# Mutating a minibinder against a DnaB-like helicase N-terminal domain

The target is a bacterial DnaB-like helicase N-terminal domain-containing protein.

Target sequence: LAEVSELRVQPQDLLAEQAVLGSIFISPEKLIMVREFISPDDFYKYSHKVIFRAMITLADRNDAIDAATV

Starting binder sequence: QRLLNMTIKEAAELAKTSPKSVQYAVAVIINKRHIKVLEELLAEAEAEAGGGDEEILEVVKDVKFFLEIAKESGKYYRKRLAEELAKEAAAQ

Structure prediction before any mutation:
């Protein structure tokens, strides 16, 4: 018997979440397109929610080239 | 000039019709911002991990995982940019 809280979650959905996030970091421009279809709440894993939310939140504040990052 | 009002989203769209050197330069810029986001998130999560919260520890683990991917991607795009700029210089 393994960890109780994680045994009832099948990893195939988590692998898909990991692949989506990984593809953004491999191809940085994809965040622009992905955020049109996916919100942080669409991720099951808490860490993935936090990471995606941070990406879209901070990217929005830094979207303007040289203007928002002072 | 309106450059200061251009978002990264608008710059990325413009880059799609641009030379490869511009496309790679935009990727480098966006990649740097992704790394900054992950590094800031990692610092926050590590500061909070001292409490032993399992969800926070998982955030630290996953952020480190994606940060390594972003750093490797950055190396790739910087290499490709340098190669394209050299080709453009040689063509002149």

Every structure and binding effect described here is predicted by computation, not measured.

## The binder's first and second helices

The first candidate combines I8V and I29L, which leave the binder's predicted hold on the target looser than that of the baseline, the best design so far and at present the starting one. Ile8, in the binder's first helix, makes a backbone hydrogen bond with the target's Asp63, whereas Val8 has no lasting contact. Binder position 29, in the second helix, has none with either side chain. The lost bond may matter, but the two mutations cannot be separated here, and neither is kept.

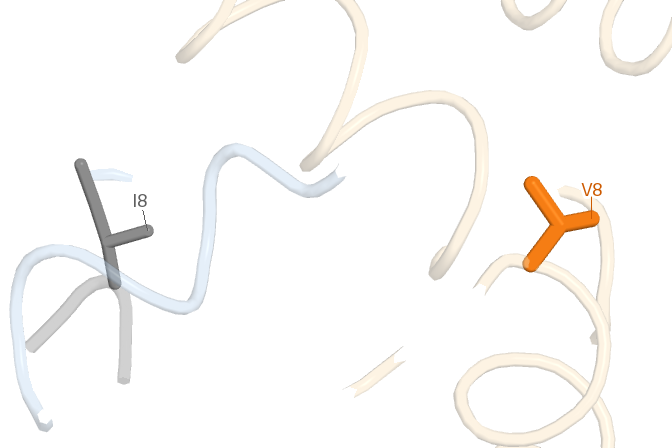
Close-up of I8V with the old binder laid onto the new pose, the old side chain gray and the new one orange; target residues, blue in these close-ups, are too distant to be drawn. Only one of the repeated predictions is pictured each time, with dashes for its possible hydrogen bonds; the discussion ignores those that don't recur across predictions.

The L38F candidate shows a large loss in computed affinity. Leu38, in the binder's second helix, rests against the target's Phe25. The phenylalanine also reaches the target's Ile51, Ala54 and Met55, but binder His34 loses Met55, and binder Val37 loses both Ala54 and Met55. The ring probably crowds its neighbors off this hydrophobic surface, so that it gains contacts at their expense. Leu38 stays.

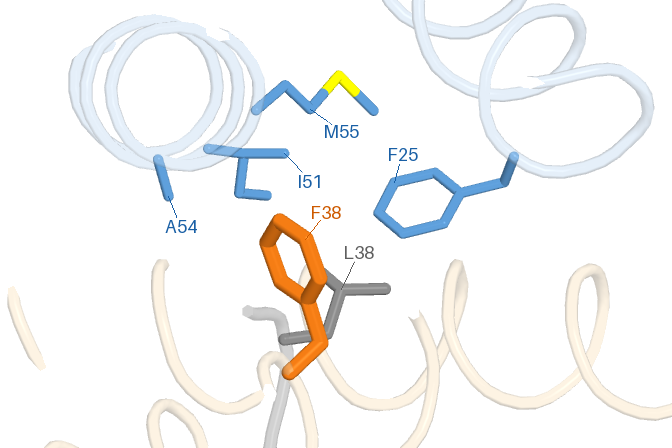
Close-up of L38F with the target's Phe25, Ile51, Ala54 and Met55.

Once A27R is made, the binder is expected to grip the target about as tightly as the baseline does. Ala27, early in the second helix, only grazes the target's Pro28. Arginine lies against Pro28 and Glu29 and forms a salt bridge with the latter, while binder Lys9 loses the target's Ile32. A salt bridge exposed to water often yields little, since both charges are already well solvated. The baseline is unchanged.

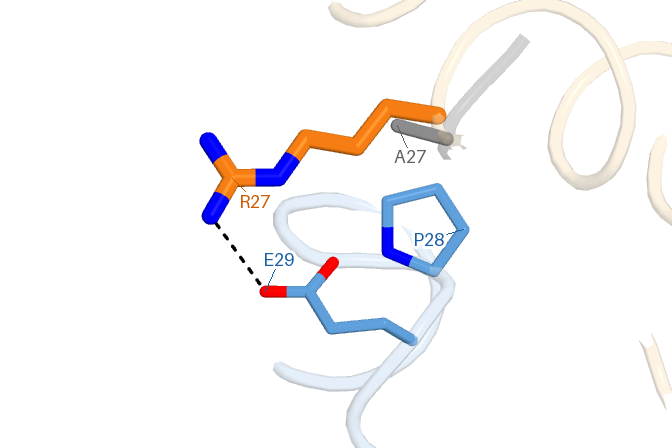
Close-up of A27R with the target's Pro28 and Glu29.

The complex with the R33L and L38N candidate is predicted to bind far less tightly than the baseline. In the baseline, binder Arg33 touches the target's Asn62 and binder Leu38 meets its Phe25. The candidate cannot be placed reliably on the target, so its new contacts are unknown. A short, polar asparagine beside an aromatic ring is a plausible cause, although R33L may contribute. Both mutations are dropped.

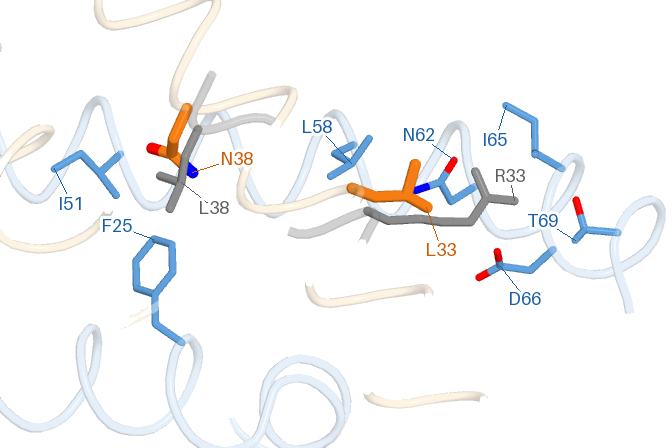
Close-up of R33L and L38N with target residues including Phe25, Ile51, Leu58 and Asn62.

## Around the target's Pro28 and Ile32

The next candidate carries I8V alone and matches the baseline in predicted binding. Binder residue 8 again loses its backbone hydrogen bond with the target's Asp63, and this time the valine settles against the target's Ile32. I8V is therefore insufficient to explain the first candidate's loss, which seems to require I29L or the combination. Ile8 is retained.

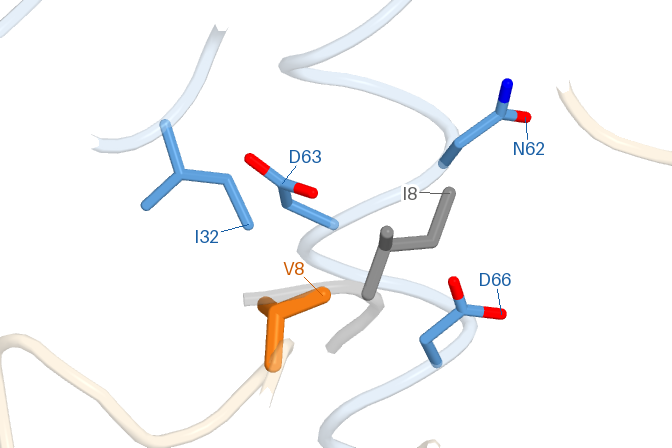
Close-up of I8V with the target's Ile32, Asn62, Asp63 and Asp66.

Grafting A27R and N31L onto the baseline improves its modelled grip. Binder Arg27 again meets the target's Pro28 and forms the salt bridge with Glu29. One helical turn along, binder Asn31 only brushes the target's Phe25 and Pro28, whereas leucine packs against both. Binder Lys9 loses the target's Ile32, and binder Tyr77 no longer touches Pro28.

Because A27R alone is neutral, the gain points to N31L, possibly with help from the arginine. A leucine can cover the nonpolar rings of phenylalanine and proline without the cost of stripping water from an amide. This candidate becomes the baseline, with both mutations carried forward.

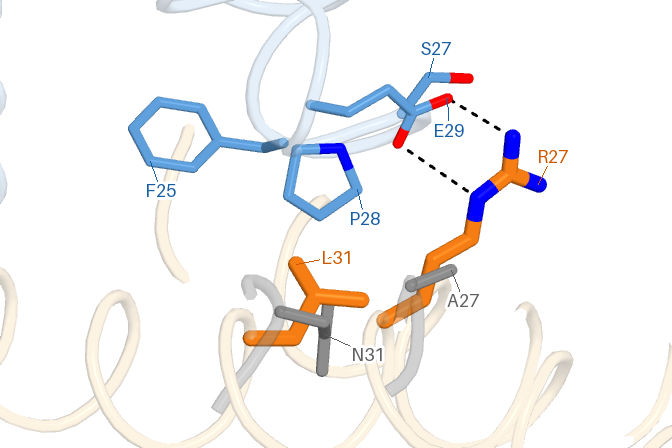
Close-up of N31L and A27R with the target's Phe25, Ser27, Pro28 and Glu29.

R27N leaves the predicted hold about as it is in the new baseline. The binder's asparagine still lies against the target's Pro28, and a hydrogen bond to Glu29 replaces the salt bridge. A positive charge thus appears unnecessary here, which supports the view that binder Leu31 supplies the preceding gain. Arg27 remains.

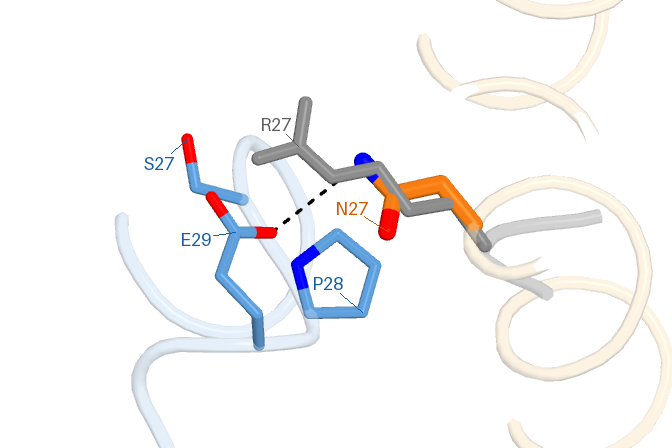
Close-up of R27N with the target's Ser27, Pro28 and Glu29.

## Facing the target's Tyr46, Met55 and Leu58

The candidate with R33F and E55W registers a loss in predicted affinity. Binder Arg33 lies along the target's Asn62 and Ile65, and phenylalanine trades these for Leu58. In the binder's third helix, Trp55 touches the target's Tyr46 just as Glu55 does. One or both aromatic rings may be too bulky for these positions, but the contacts do not show which mutation is responsible. Neither is adopted.

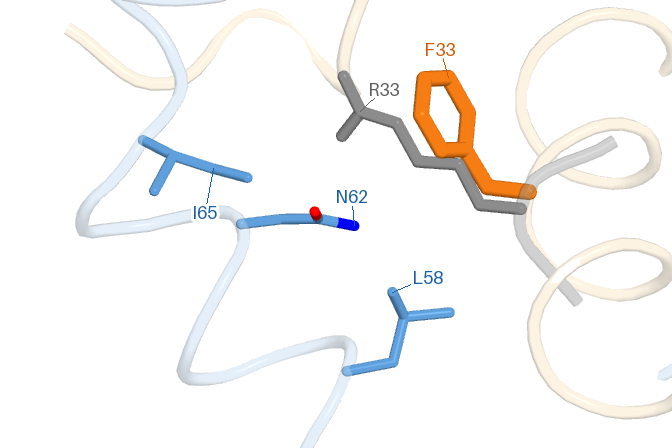
Close-up of R33F with the target's Leu58, Asn62 and Ile65.

With V37A and E58M in place, the binder is expected to grip about as tightly as the baseline. Binder Val37 packs against the target's Met55 and Leu58, which alanine scarcely reaches, but binder Leu38 now touches Met55 and may compensate. Binder Met58 stays against the target's Lys45 without the salt bridge that glutamate makes. Neither the full valine side chain nor that charge pair seems essential, and the baseline stands.

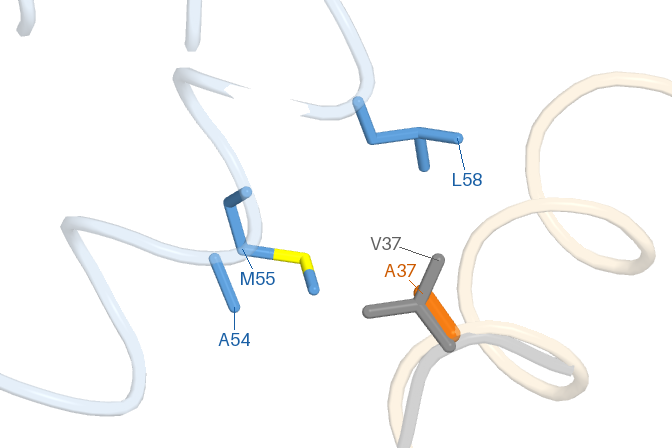
Close-up of V37A with the target's Ala54, Met55 and Leu58.

In the predicted complex, the V59I candidate binds about as tightly as the baseline. Valine and isoleucine at this third-helix position both contact the target's Tyr46 and Ser47. The extra methylene group finds no new partner, which is consistent with the unchanged result. Val59 is kept.

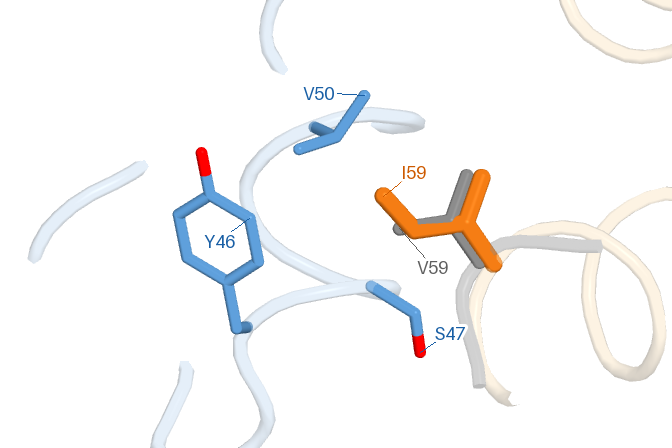
Close-up of V59I with the target's Tyr46, Ser47 and Val50.

Next comes the binder carrying H34M, which outperforms the baseline in computed binding. His34, in the middle of the second helix, sits among the target's Phe25, Pro28 and Met55. Methionine keeps these partners and extends to the target's Leu58. Binder Leu38 also gains Met55, while binder Arg33 loses the target's Asn62.

The surroundings of position 34 are hydrophobic, and a flexible, nonpolar methionine probably fits them better than a rigid imidazole whose nitrogens need hydrogen-bonding partners. H34M joins A27R and N31L in the baseline.

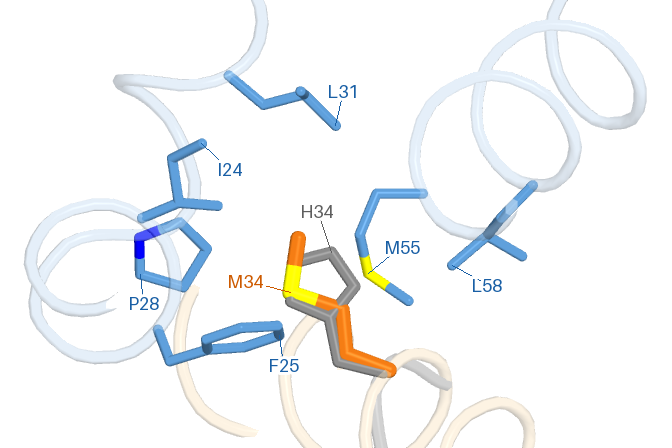
Close-up of H34M with the target's Ile24, Phe25, Pro28, Leu31, Met55 and Leu58.

## The binder's amino terminus and the flanks of the site

Introducing L4G leaves the modelled grip essentially unchanged. Leu4, in the binder's first helix, makes only glancing contact with the target's Asp66, and glycine makes no steady contact. A leucine beside a carboxylate probably has little to contribute in the first place. The mutation is not carried forward.

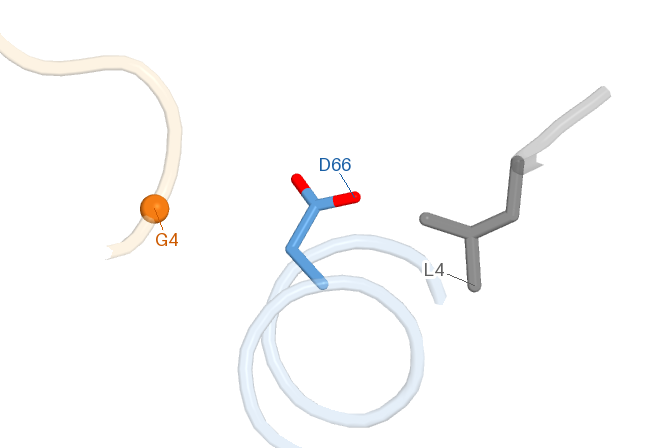
Close-up of L4G with the target's Asp66, the old binder laid onto the new pose.

Together, L4G and I29L leave the predicted hold much as it is in the baseline. Binder Gly4 again gives up the faint contact with the target's Asp66, and binder residue 29 stays clear of the target. Each mutation of the first candidate has now been tolerated in another setting. That earlier loss may belong to the pairing or to the starting background, and the contacts do not account for it. The baseline remains the same.

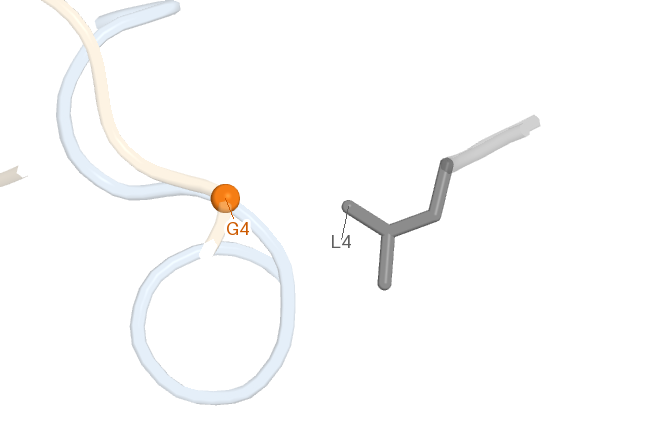
Close-up of L4G with the old binder laid onto the new pose and no target residue near enough to be drawn.

For the R33A and E55D candidate, the calculation gives no clear change in affinity. Binder Arg33 by now leans on the target's Leu58, and alanine preserves that contact. Binder Asp55 likewise still meets the target's Tyr46. Smaller residues are accepted where the aromatic pair was not, although on a different baseline, suggesting that neither position needs a long side chain. Neither mutation is kept.

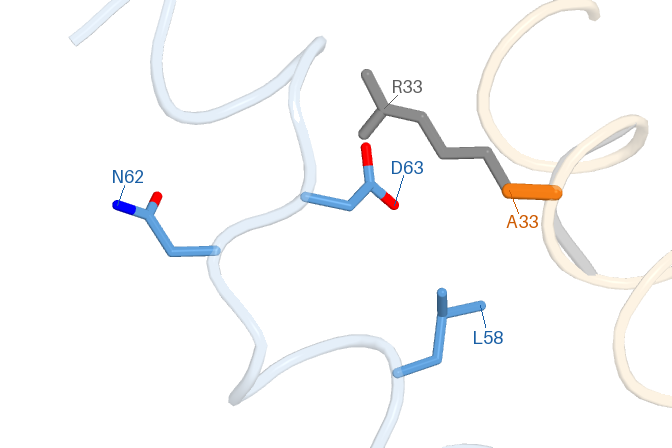
Close-up of R33A with the target's Leu58, Asn62 and Asp63.

After N5K and E55D, the binder is predicted to grip about as tightly as the baseline does. Binder position 5, in the first helix, has no persistent target contact as asparagine or lysine, so the added charge has no evident partner. Binder Asp55 once more maintains the contact with the target's Tyr46. The baseline carries on without either mutation.

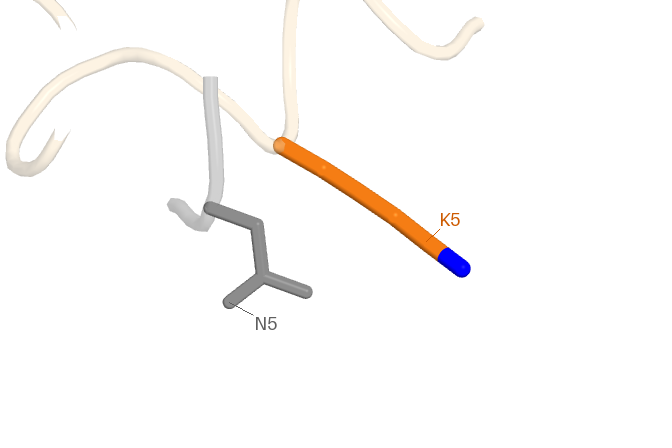
Close-up of N5K, the old binder laid onto the new pose, with no target residue within drawing distance.

## The target's Phe25, Ile51 and their neighbors

The complex with the L38Q and F65T candidate is computed to bind far less tightly than the baseline. Binder Leu38 packs against the target's Phe25 and Met55. Glutamine keeps Phe25 and hydrogen-bonds to the backbone of the target's Ile51, but loses Met55. Binder Met34 and Val37 also leave Met55, picking up the target's Ile24 and Ala54 respectively. In the third helix, binder Thr65 loses the contact that phenylalanine makes with the target's Gln18.

A new hydrogen bond probably cannot repay the disruption of this nonpolar cluster. F65T may share the blame, but every candidate that replaces Leu38 suffers a large predicted loss. Both mutations are discarded.

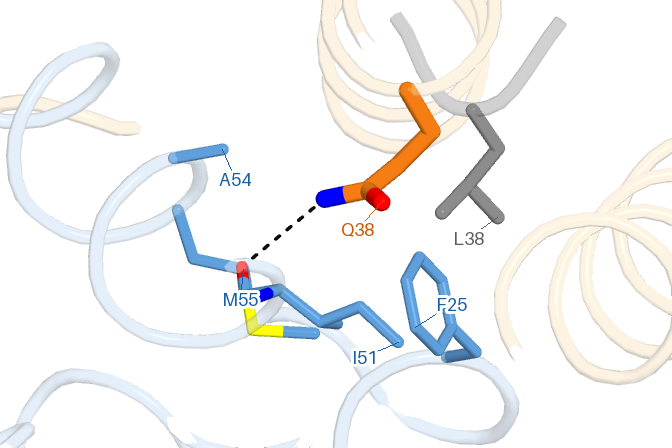
Close-up of L38Q with the target's Phe25, Ile51, Ala54 and Met55.

A binder carrying E58D and V63T roughly equals the baseline in predicted binding. Binder Asp58 still touches the target's Lys45 but forms no salt bridge, echoing the tolerance of methionine there. Binder Thr63 only skims the target's Ile51, against which valine packs, and binder Arg27 loses the target's Pro28. These interactions appear to be secondary, and the baseline is retained.

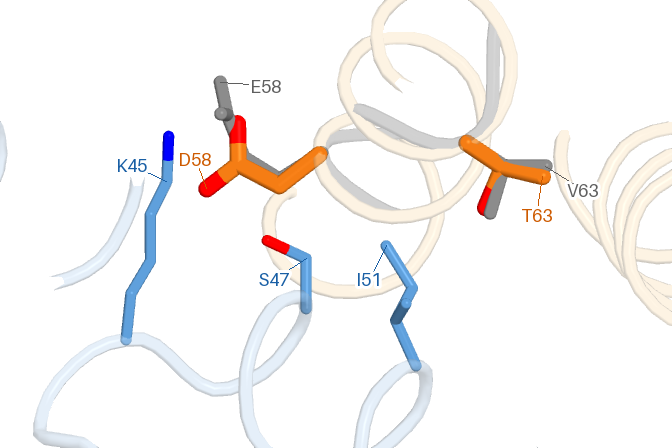
Close-up of E58D and V63T with the target's Lys45, Ser47 and Ile51.

Placing F66W on the baseline loosens its predicted grip. Phe66, in the binder's third helix, nestles among the target's Gln18, Leu21, Gly22, Phe25 and Ile51, and tryptophan touches the same residues. However, binder Phe65 loses Gln18, and binder Ser73 loses its hydrogen bond to the backbone of the target's Ile26. Binder Met34 and Val37 gain the target's Ile24 and Ala54. The larger indole seems to shift the binder in a site that phenylalanine already fills. Phe66 stays.

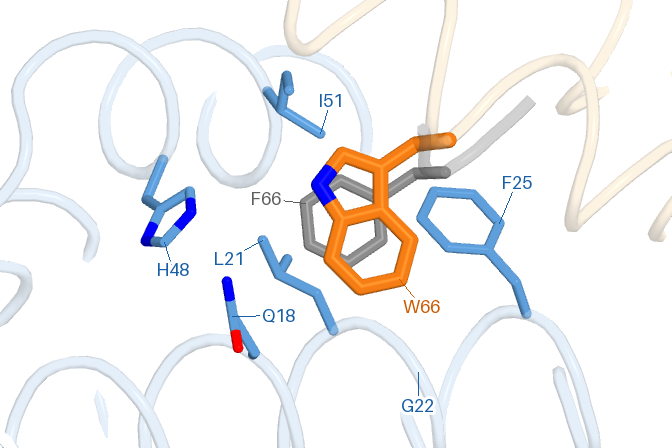
Close-up of F66W with the target's Gln18, Leu21, Gly22, Phe25, His48 and Ile51.

N5K with V63T leaves the binder's expected hold about level with the baseline. Binder Lys5 again finds no stable partner, and binder Thr63 again has only marginal contact with the target's Ile51. Threonine resembles valine in size and branching, which may explain why it is tolerated. Neither mutation is adopted.

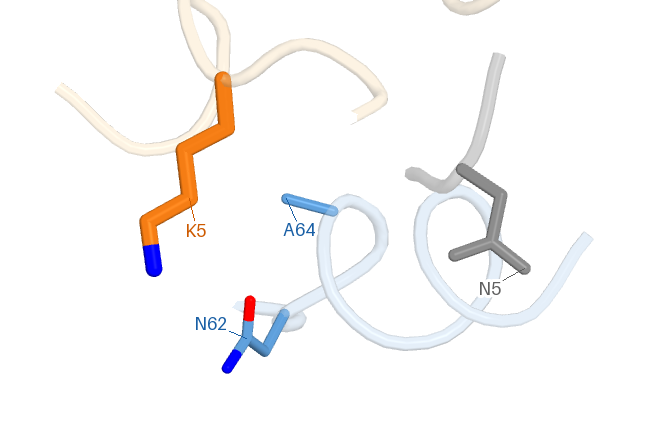
Close-up of N5K with the target's Asn62 and Ala64, the old binder laid onto the new pose.

## The interface as a whole

The best design carries A27R, N31L and H34M. It is predicted to bind far better than the starting design, and its interface is modelled with confidence.

Final binder sequence: QRLLNMTIKEAAELAKTSPKSVQYAVRVIILKRMIKVLEELLAEAEAEAGGGDEEILEVVKDVKFFLEIAKESGKYYRKRLAEELAKEAAAQ

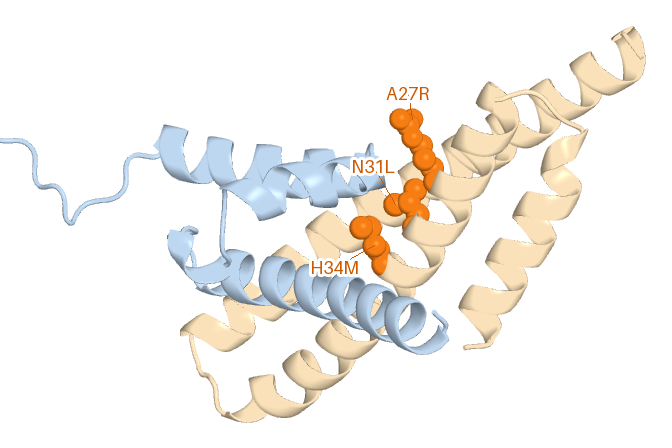
The whole final complex, with the target pale blue, the binder pale orange and the side chains that differ from the start as orange spheres.

The predictions favor a binder whose second and third helices cover the hydrophobic surface around the target's Phe25. On the second helix, they favor nonpolar, nonaromatic side chains: leucine at 31 against the target's Phe25 and Pro28, methionine at 34 reaching on to Met55 and Leu58, and leucine at 38 against Phe25 and Met55. On the third helix, they favor phenylalanine at 66, beside the target's Leu21, Gly22 and Ile51.

Other binder residues complete the modelled interface but were never varied. Leu41 packs against the target's Val50 and Ile51, Asp62 pairs with its Lys45 and Ser47, and Ser73 and Tyr77 hydrogen-bond to its backbone around Ile26. The salt bridges from binder positions 27 and 58 appear optional, and the first helix makes no steady contact in the final model.

The predictions disfavor larger rings at binder positions 38 and 66. Less certainly, because the mutations came in pairs, they also disfavor polar amides at 38 and aromatic residues placed together at 33 and 55. What they favor is a nonpolar side chain sized to cover the target without displacing its neighbors.